Let's begin with a patch of protein surface where a few beta strands lie beside a helix, mixing charged side chains with hydrophobic ones. It belongs to a dinitrogenase iron-molybdenum cofactor biosynthesis domain-containing protein from Methanobacterium, and we are covering it with an antibody Fv.

Here is the target: MGDDQIKNILFPTEDEMGLNSPICPHFGKTPYLTLLKVEDDIIMDLKVFETQGRHAGGHATAAEVVLINDGDVVICGNLGGKAVEILGNGGVQVFSGANGTVSQAFHQWKNEDLKPGSLEPCTEGHH

And here is the starting antibody: VH: EVQLVQSGAEVKKPGESLRISCKGSGYDITYSYIEWVRQMPGKGLEWMGDIVPAISATTYSPSFQGHVTISADKSISTAYLQWSSLKASDTAMYYCARREDKAGDSLGYWGQGTLVTVSS VL: DIVMTQTPLSLPVTPGEPASISCKSSQSLQIPGAPNNYLTWYLQKPGQSPQLLIYWASKRASGVPDRFSGSGSGTDFTLKISRVEAEDVGVYYCQNILQAPFTFGQGTKLEIK

Co-folded model of the target and the binder:
């Protein structure tokens, strides 16, 4: 029904400053999500969601906010195993290792400088 | 195939309760905005409110706040519109629709409508 | 509440001729700095549910013929049909998509003369 050429790309962010917002390093604890609607690498729209909201009956997790907003891609620093499972079940592609602002992370993604997200939870610390 | 399938037409008397349903067929409504729209006989469309089933979040038009209840049962992919006490002025066609984020948050999928007739 | 006003309310048209419908909002449907106007057009054919035509004021929904076009910004919007066909009969609605309540215009009934 809708325009299938548009990708919804979400970034966990520390504040509501749009393209200038710093990436929140911890997806599951992010205070905001910033959404870019992108067609052919052109930003068509930008929205910001507070992940800690007032809701009748509940509090939405960051992963739930991504799914509610038809997220296609998440660009983040780090992401926990529960979030990986929820997003994967929703068909969301995750890219990790992003830092800086939304604008900088978006450029990193466009230039293919980010790693596709791991399906394996928490393997760090094994040495 | 995505469909919103609504419950059948209702003939009721003033003062009776009623709950009508809107079921997602071919997809799970859990993470969708499901919206309700009223159309009185011979009149235009009126936005009533919406729900996100995953978090039970509702928004009502001020015109309908306190007059209807919007709810959902995500385990069966179904949204509901409910009256505790119907009035003759509730006679109308009621549509559910799904918000399409990739179509500018427009109502991209519509149910077939449920005609509610309230008369003594 | 954002009030949506459509003109005309009734629009008789000869097949093959153009049609134009105006929708005006009581406040801007554009977020400052954003590229889009949050205005949607629907068609409700006789006896049918509404169907999406145009979103973001000017972008055609999938499957909508290119004889339909939308334009405008801020508070003034127009839906045009370049050559009306018999299947275009019905009621056209604009809707505010900027903020709740997501109000509709009164509707414009397009009829064949």
């Amino acid at each position: 029904m809708g325009d299938d050429q548009i990708k919804n790309i979400l970034f966990p962010t520390e504040d509501e400053m749009g393209l200038n917002s710093p990436i929140c390093p911890h997806f599951g604890k992010t205070p905001y999500l910033t959404l870019l609607k992108v067609e052919d690498d052109i930003i068509m729209d930008l929205k910001v969601f507070e992940t800690q909201g007032r809701h009748a009956g509940g509090h939405a997790t960051a992963a739930e906010v991504v799914l509610i907003n038809d997220g296609d891609v998440v660009i983040c620093g780090n992401l926990g195993g529960k979030a990986v499972e929820i997003l994967g079940n929703g068909g969301v592609q995750v890219f990790s290792g992003a830092n800086g602002t939304v604008s900088q992370a978006f450029h990193q993604w466009k230039n293919e400088d980010l790693k596709p997200g791991s399906l394996e939870p928490c393997t760090e610390g094994h040495h | 195939e995505v469909q919103l399938v609504q419950s059948g037409a209702e003939v009721k008397k003033p003062g009776e309760s009623l709950r009508i349903s809107c079921k997602g067929s071919g997809y799970d409504i859990t993470y969708s905005y499901i919206e309700w729209v009223r159309q009185m006989p011979g009149k235009g469309l009126e936005w009533m409110g919406d729900i996100v089933p995953a978090i039970s979040a509702t928004t009502y038009s001020p015109s309908f706040q306190g007059h209807v209840t919007i709810s959902a049962d995500k385990s069966i992919s179904t949204a509901y519109l409910q009256w505790s006490s119907l009035k003759a002025s509730d006679t109308a066609m009621y549509y559910c629709a799904r918000r399409e984020d990739k179509a500018g948050d427009s109502l991209g999928y519509w149910g077939q409508g449920t005609l509610v007739t309230v008369s003594s | 509440d954002i009030v949506m006003t459509q003109t005309p309310l009734s629009l008789p048209v000869t097949p093959g001729e153009p049609a134009s419908i105006s929708c005006k909002s009581s406040q801007s449907l554009q977020i400052p700095g954003a590229p889009n106007n949050y205005l949607t057009w629907y068609l409700q054919k006789p006896g049918q549910s509404p169907q999406l035509l145009i979103y973001w004021a000017s972008k055609r929904a999938s499957g909508v013929p290119d004889r339909f076009s939308g334009s405008g910004s801020g508070t003034d919007f127009t839906l045009k049909i370049s050559r009306v066909e018999a299947e275009d009969v019905g009621v056209y609605y604009c809707q505010n998509i900027l903020q709740a309540p997501f109000t509709f215009g009164q509707g414009t009934k397009l009829e064949i003369k």

The structures, and whether each swap helps or hurts binding, are computed predictions that no experiment has checked. Antibody residues carry H: or L: for the heavy or light chain, and target residues have no prefix. Numbering is sequential along each chain, not by an antibody scheme. Each variant is built on the best design so far, the baseline, and compared with it.

## L:Ala34→Val

We start in the first light-chain loop with L:Ala34→Val, which comes out ahead in the prediction. Alanine only grazes Asp45, while valine rests against both Met44 and Asp45 on a target strand. Its extra methyl groups plausibly fill space there, although the whole antibody also shifts and several heavy-chain contacts change. The valine joins the baseline.

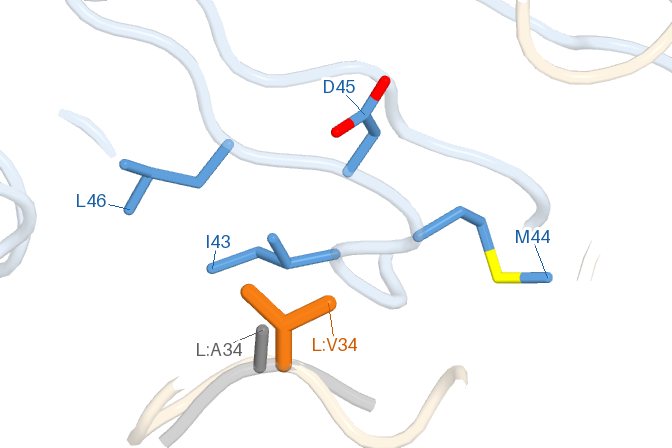
L:Ala34→Val beside Ile43, Met44, Asp45 and Leu46, with the old binder laid onto the new pose, the old side chain gray, the new one orange and target residues blue. Throughout, dashed lines are the polar contacts of just the one model drawn; a bond that most other predictions lack is treated as absent in the text.

## H:Tyr31→Asn

In the first heavy-chain loop, H:Tyr31→Asn ranks lower. Tyrosine covers Leu67 and Ile68 on the target helix, but the smaller, polar asparagine reaches only Ile68. Nearby H:Tyr33 loses its own contact with Ile68. This hydrophobic spot seems to suit a broad ring, and we keep the tyrosine.

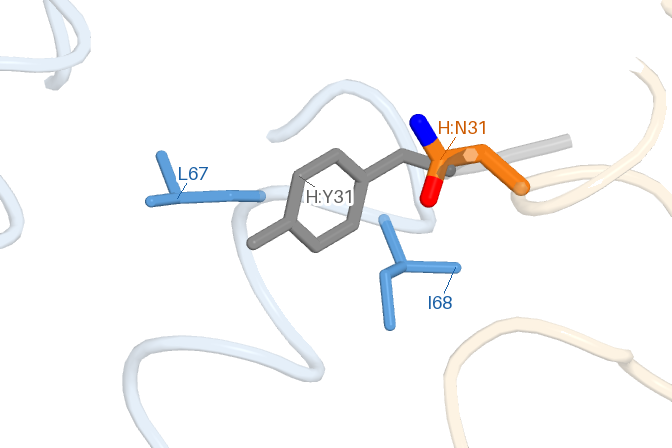
H:Tyr31→Asn with target residues Leu67 and Ile68.

## H:Lys102→Tyr

Moving to the third heavy-chain loop, H:Lys102→Tyr is strongly disfavored by the calculation. Lysine donates a hydrogen bond to the backbone of Ile6. With tyrosine, the model cannot place the antibody reliably, so we have no new contacts to read. Perhaps a rigid, neutral ring is a poor substitute for a flexible positive side chain near Asp72. Lysine stays.

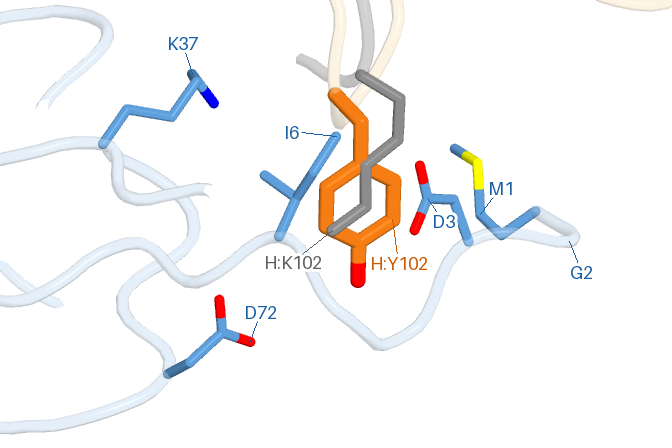
H:Lys102→Tyr among target residues including Asp3, Ile6, Lys37 and Asp72.

## H:Tyr33→Phe

With H:Tyr33→Phe, back in the first heavy-chain loop, the antibody is far less likely to bind, by the model. Tyrosine lies against Ile68, and the phenylalanine variant yields no trustworthy pose. Notice that only a hydroxyl group is removed. The contact with Ile68 doesn't explain so large an effect, and the baseline keeps its tyrosine.

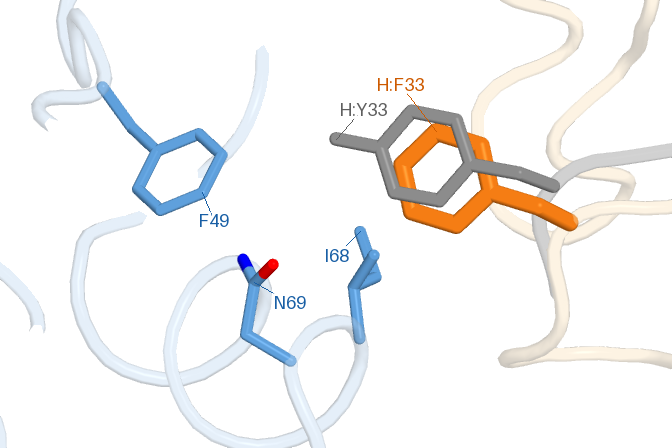
H:Tyr33→Phe near Phe49, Ile68 and Asn69.

## L:Tyr38→Arg

Next comes L:Tyr38→Arg in the first light-chain loop, and the predicted effect is large and positive. Tyrosine touches Asp45 and hydrogen-bonds both to it and to the backbone of Leu46. Arginine keeps the backbone bond and makes a salt bridge with Asp45.

That pairing is a likely source of the gain, since arginine can donate several hydrogen bonds while answering a negative charge. Across the interface, H:Asp101 also rearranges, giving up a salt bridge with Lys37 but escaping a close approach to the like charge of Asp70. We carry the arginine forward.

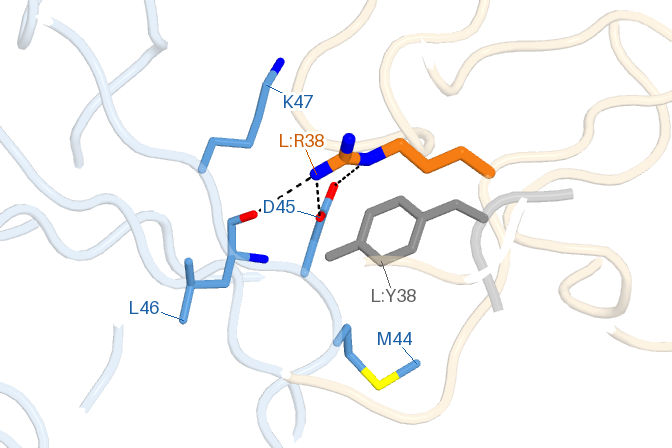
L:Tyr38→Arg alongside Met44, Asp45, Leu46 and Lys47.

## H:Ile55→Asp

In the second heavy-chain loop, H:Ile55→Asp comes out far behind in the prediction. Isoleucine sits against Ala60 and Ile68. Aspartate touches Gly58 and Ala60 and hydrogen-bonds to the Ala60 backbone, but leaves Ile68, while H:Asp101 again approaches the charge of Asp70. The new bond probably cannot repay the cost of drawing a carboxylate out of water. We stay with isoleucine.

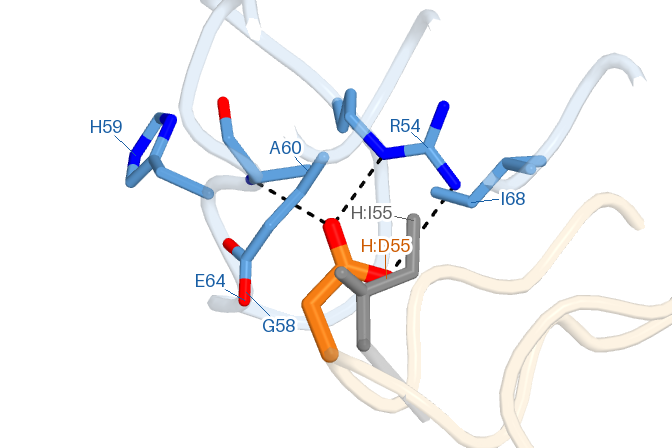
H:Ile55→Asp with target residues including Gly58, Ala60 and Ile68.

## H:Asp105→Thr

The swap H:Asp105→Thr, in the third heavy-chain loop, ranks far lower. Aspartate forms salt bridges with both Lys37 and Lys47, despite lying near the negative Asp45. With threonine, no dependable arrangement of the complex emerges. We can infer that pairing with the lysines outweighs the nearby repulsion, and the aspartate remains.

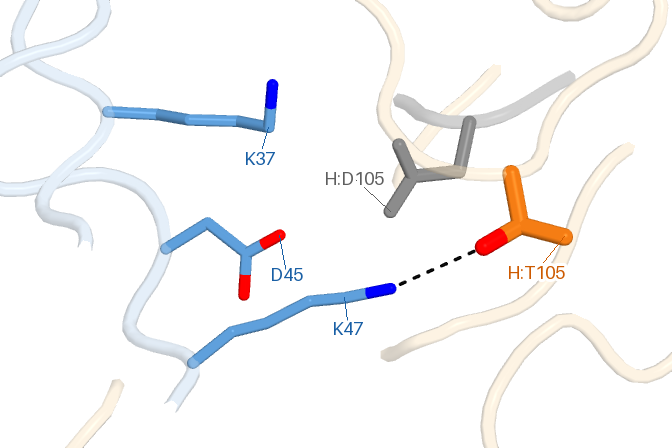
H:Asp105→Thr facing Lys37, Asp45 and Lys47.

## H:Glu100→Asn

In the same loop, H:Glu100→Asn is favored by the calculation. Neither side chain makes a lasting contact with the target, so direct contacts don't explain the result. Next door, H:Asp101 trades a hydrogen bond to the Asp70 backbone for one from its own backbone to Asn8, and L:Tyr55 settles against Asp3. Removing a negative charge may help the loop sit near an acidic target. Asparagine enters the baseline.

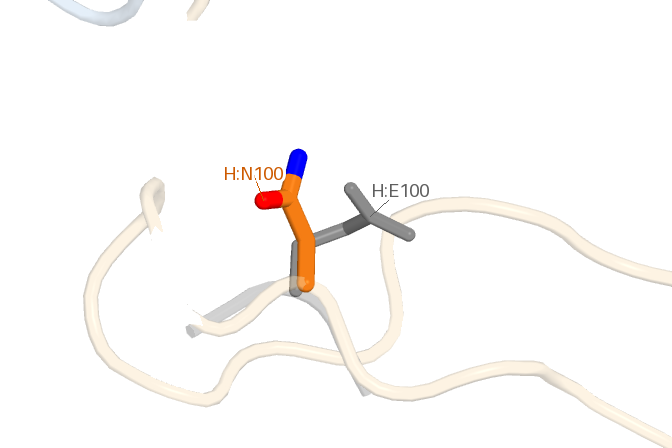
H:Glu100→Asn, with no target residue close enough to be drawn.

## H:Ile55→Asp alongside H:Asn100

On this updated baseline we meet H:Ile55→Asp again, and the predicted effect is strongly negative. Isoleucine here touches Ala60. With aspartate the pose shifts, giving a salt bridge to Arg54, contact with Gly58 and hydrogen bonds to the backbones of His59 and Ala60.

Meanwhile H:Asp101 loses its contact with Asn69 and nears the charge of Asp70. Added polar bonds can evidently accompany a poorer prediction, perhaps because they displace bound water and disturb the fit elsewhere. Isoleucine is retained.

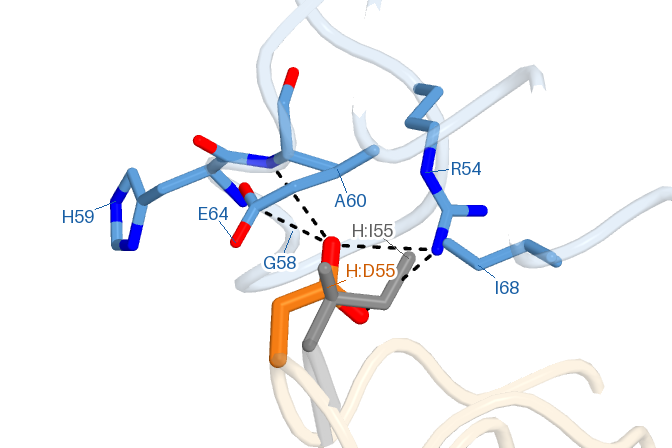
H:Ile55→Asp among target residues including Arg54, Gly58, His59 and Ala60.

## L:Val34→Pro

Returning to the first light-chain loop, L:Val34→Pro makes binding much less likely, by the model. Valine lies along Ile43, Met44 and Asp45. Proline contacts Met44, Asp45 and Leu46 instead, and L:Ile31 comes away from Asp45. Both side chains are nonpolar, but proline restricts the backbone and may distort the loop. We keep valine.

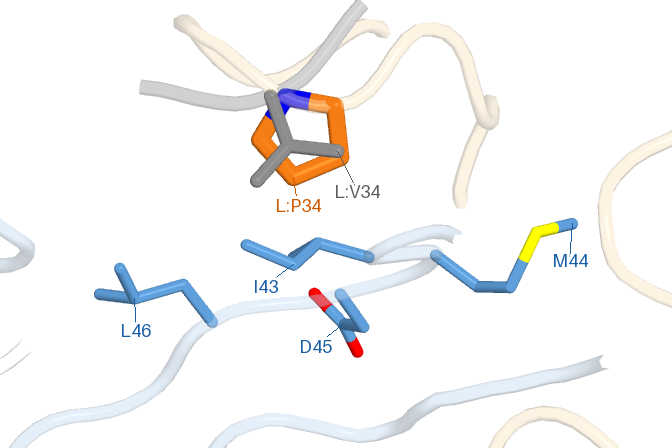
L:Val34→Pro next to Ile43, Met44, Asp45 and Leu46.

## H:Val52→Ser

The calculation heavily disfavors H:Val52→Ser, in the second heavy-chain loop. Valine presses against Ile68, whereas serine hardly reaches it. H:Ala54 picks up a contact with Ile68, apparently without making up the loss. A small polar group is probably a poor cover for this hydrophobic side chain, so valine stays.

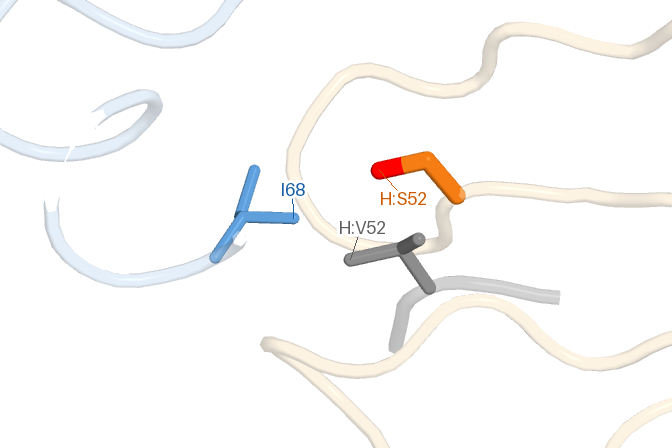
H:Val52→Ser beside target residue Ile68.

## H:Ile55→Phe

A little further along that loop, H:Ile55→Phe ranks lower. Phenylalanine keeps the contact with Ala60 and adds Ile68, while L:Tyr55 loses its packing against Asp3. The local contacts don't account for the drop. The ring costs less than aspartate does, which suggests that nonpolar character helps but shape matters too. The baseline is unchanged.

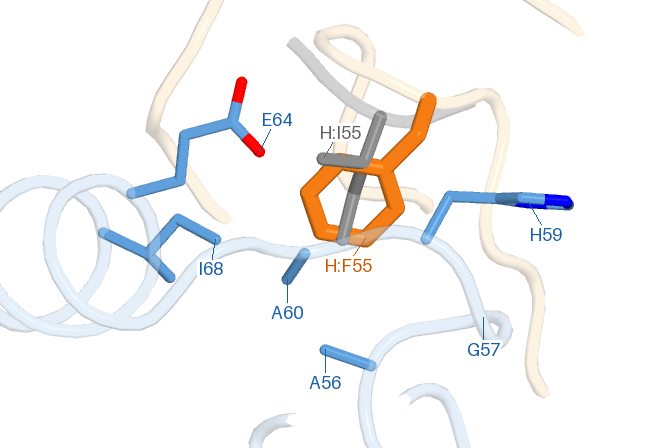
H:Ile55→Phe with target residues including His59, Ala60, Glu64 and Ile68.

## L:Arg38→His

On the light chain, L:Arg38→His comes out behind in the prediction. Arginine's salt bridge to Asp45 and its bond to the Leu46 backbone give way to a hydrogen bond with Asp45. Neighboring L:Ile31 and L:Val34 also lose contacts along the strand. Histidine, shorter and mostly neutral, seems to lack the reach and charge that suit this site. Arginine remains.

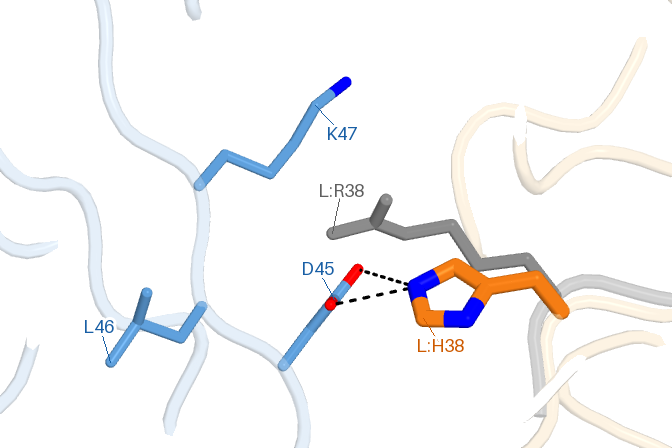
L:Arg38→His facing Asp45, Leu46 and Lys47.

## H:Tyr33→Asn

For H:Tyr33→Asn, in the first heavy-chain loop, the predicted effect is large and negative. Tyrosine leans on Ile68, while asparagine finds no consistent partner on the target. Recall that phenylalanine also fares poorly here. Neither a bare ring nor a short polar group substitutes, which suggests that ring and hydroxyl both matter. We keep the tyrosine.

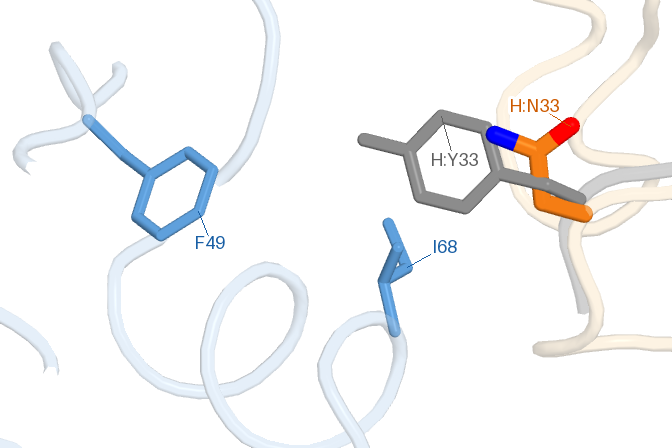
H:Tyr33→Asn near Phe49 and Ile68.

## What this surface asks for

The best design combines L:Ala34→Val + L:Tyr38→Arg + H:Glu100→Asn. It ranks far higher than the start, and its interface is predicted with confidence.

Here is its sequence: VH: EVQLVQSGAEVKKPGESLRISCKGSGYDITYSYIEWVRQMPGKGLEWMGDIVPAISATTYSPSFQGHVTISADKSISTAYLQWSSLKASDTAMYYCARRNDKAGDSLGYWGQGTLVTVSS VL: DIVMTQTPLSLPVTPGEPASISCKSSQSLQIPGVPNNRLTWYLQKPGQSPQLLIYWASKRASGVPDRFSGSGSGTDFTLKISRVEAEDVGVYYCQNILQAPFTFGQGTKLEIK

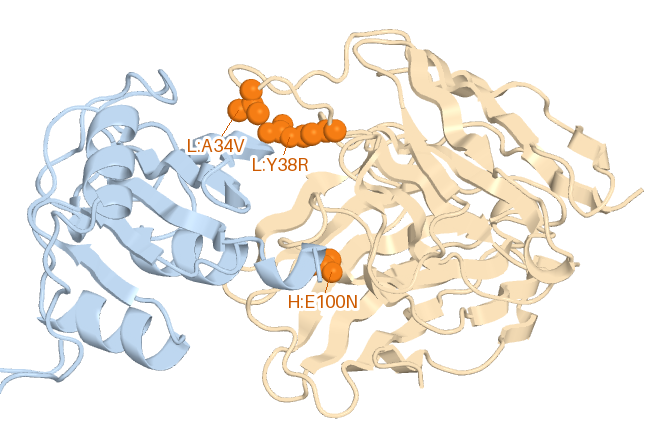
The whole final complex, with the target pale blue, the antibody pale orange and the side chains that differ from the start as orange spheres.

So what do the predictions favor? Along the target strand, they favor valine at L:34, lying over Ile43 to Asp45, and a long positive side chain, L:Arg38, reaching Asp45 and the Leu46 backbone. Around Leu67, Ile68 and Ala60, they favor a largely hydrophobic cover of tyrosines at H:31 and H:33 and branched aliphatic side chains at H:52 and H:55.

In the third heavy-chain loop, they favor complementary charges, with H:Asp105 meeting Lys37 and Lys47 and H:Lys102 meeting Asp70 and Asp72. They also prefer neutral asparagine to glutamate at H:100, just off the interface.

By the same predictions, we should avoid small polar residues over Ile68, phenylalanine at H:33, aspartate or phenylalanine at H:55, proline at L:34, and swaps that remove the paired charges at L:38, H:102 or H:105.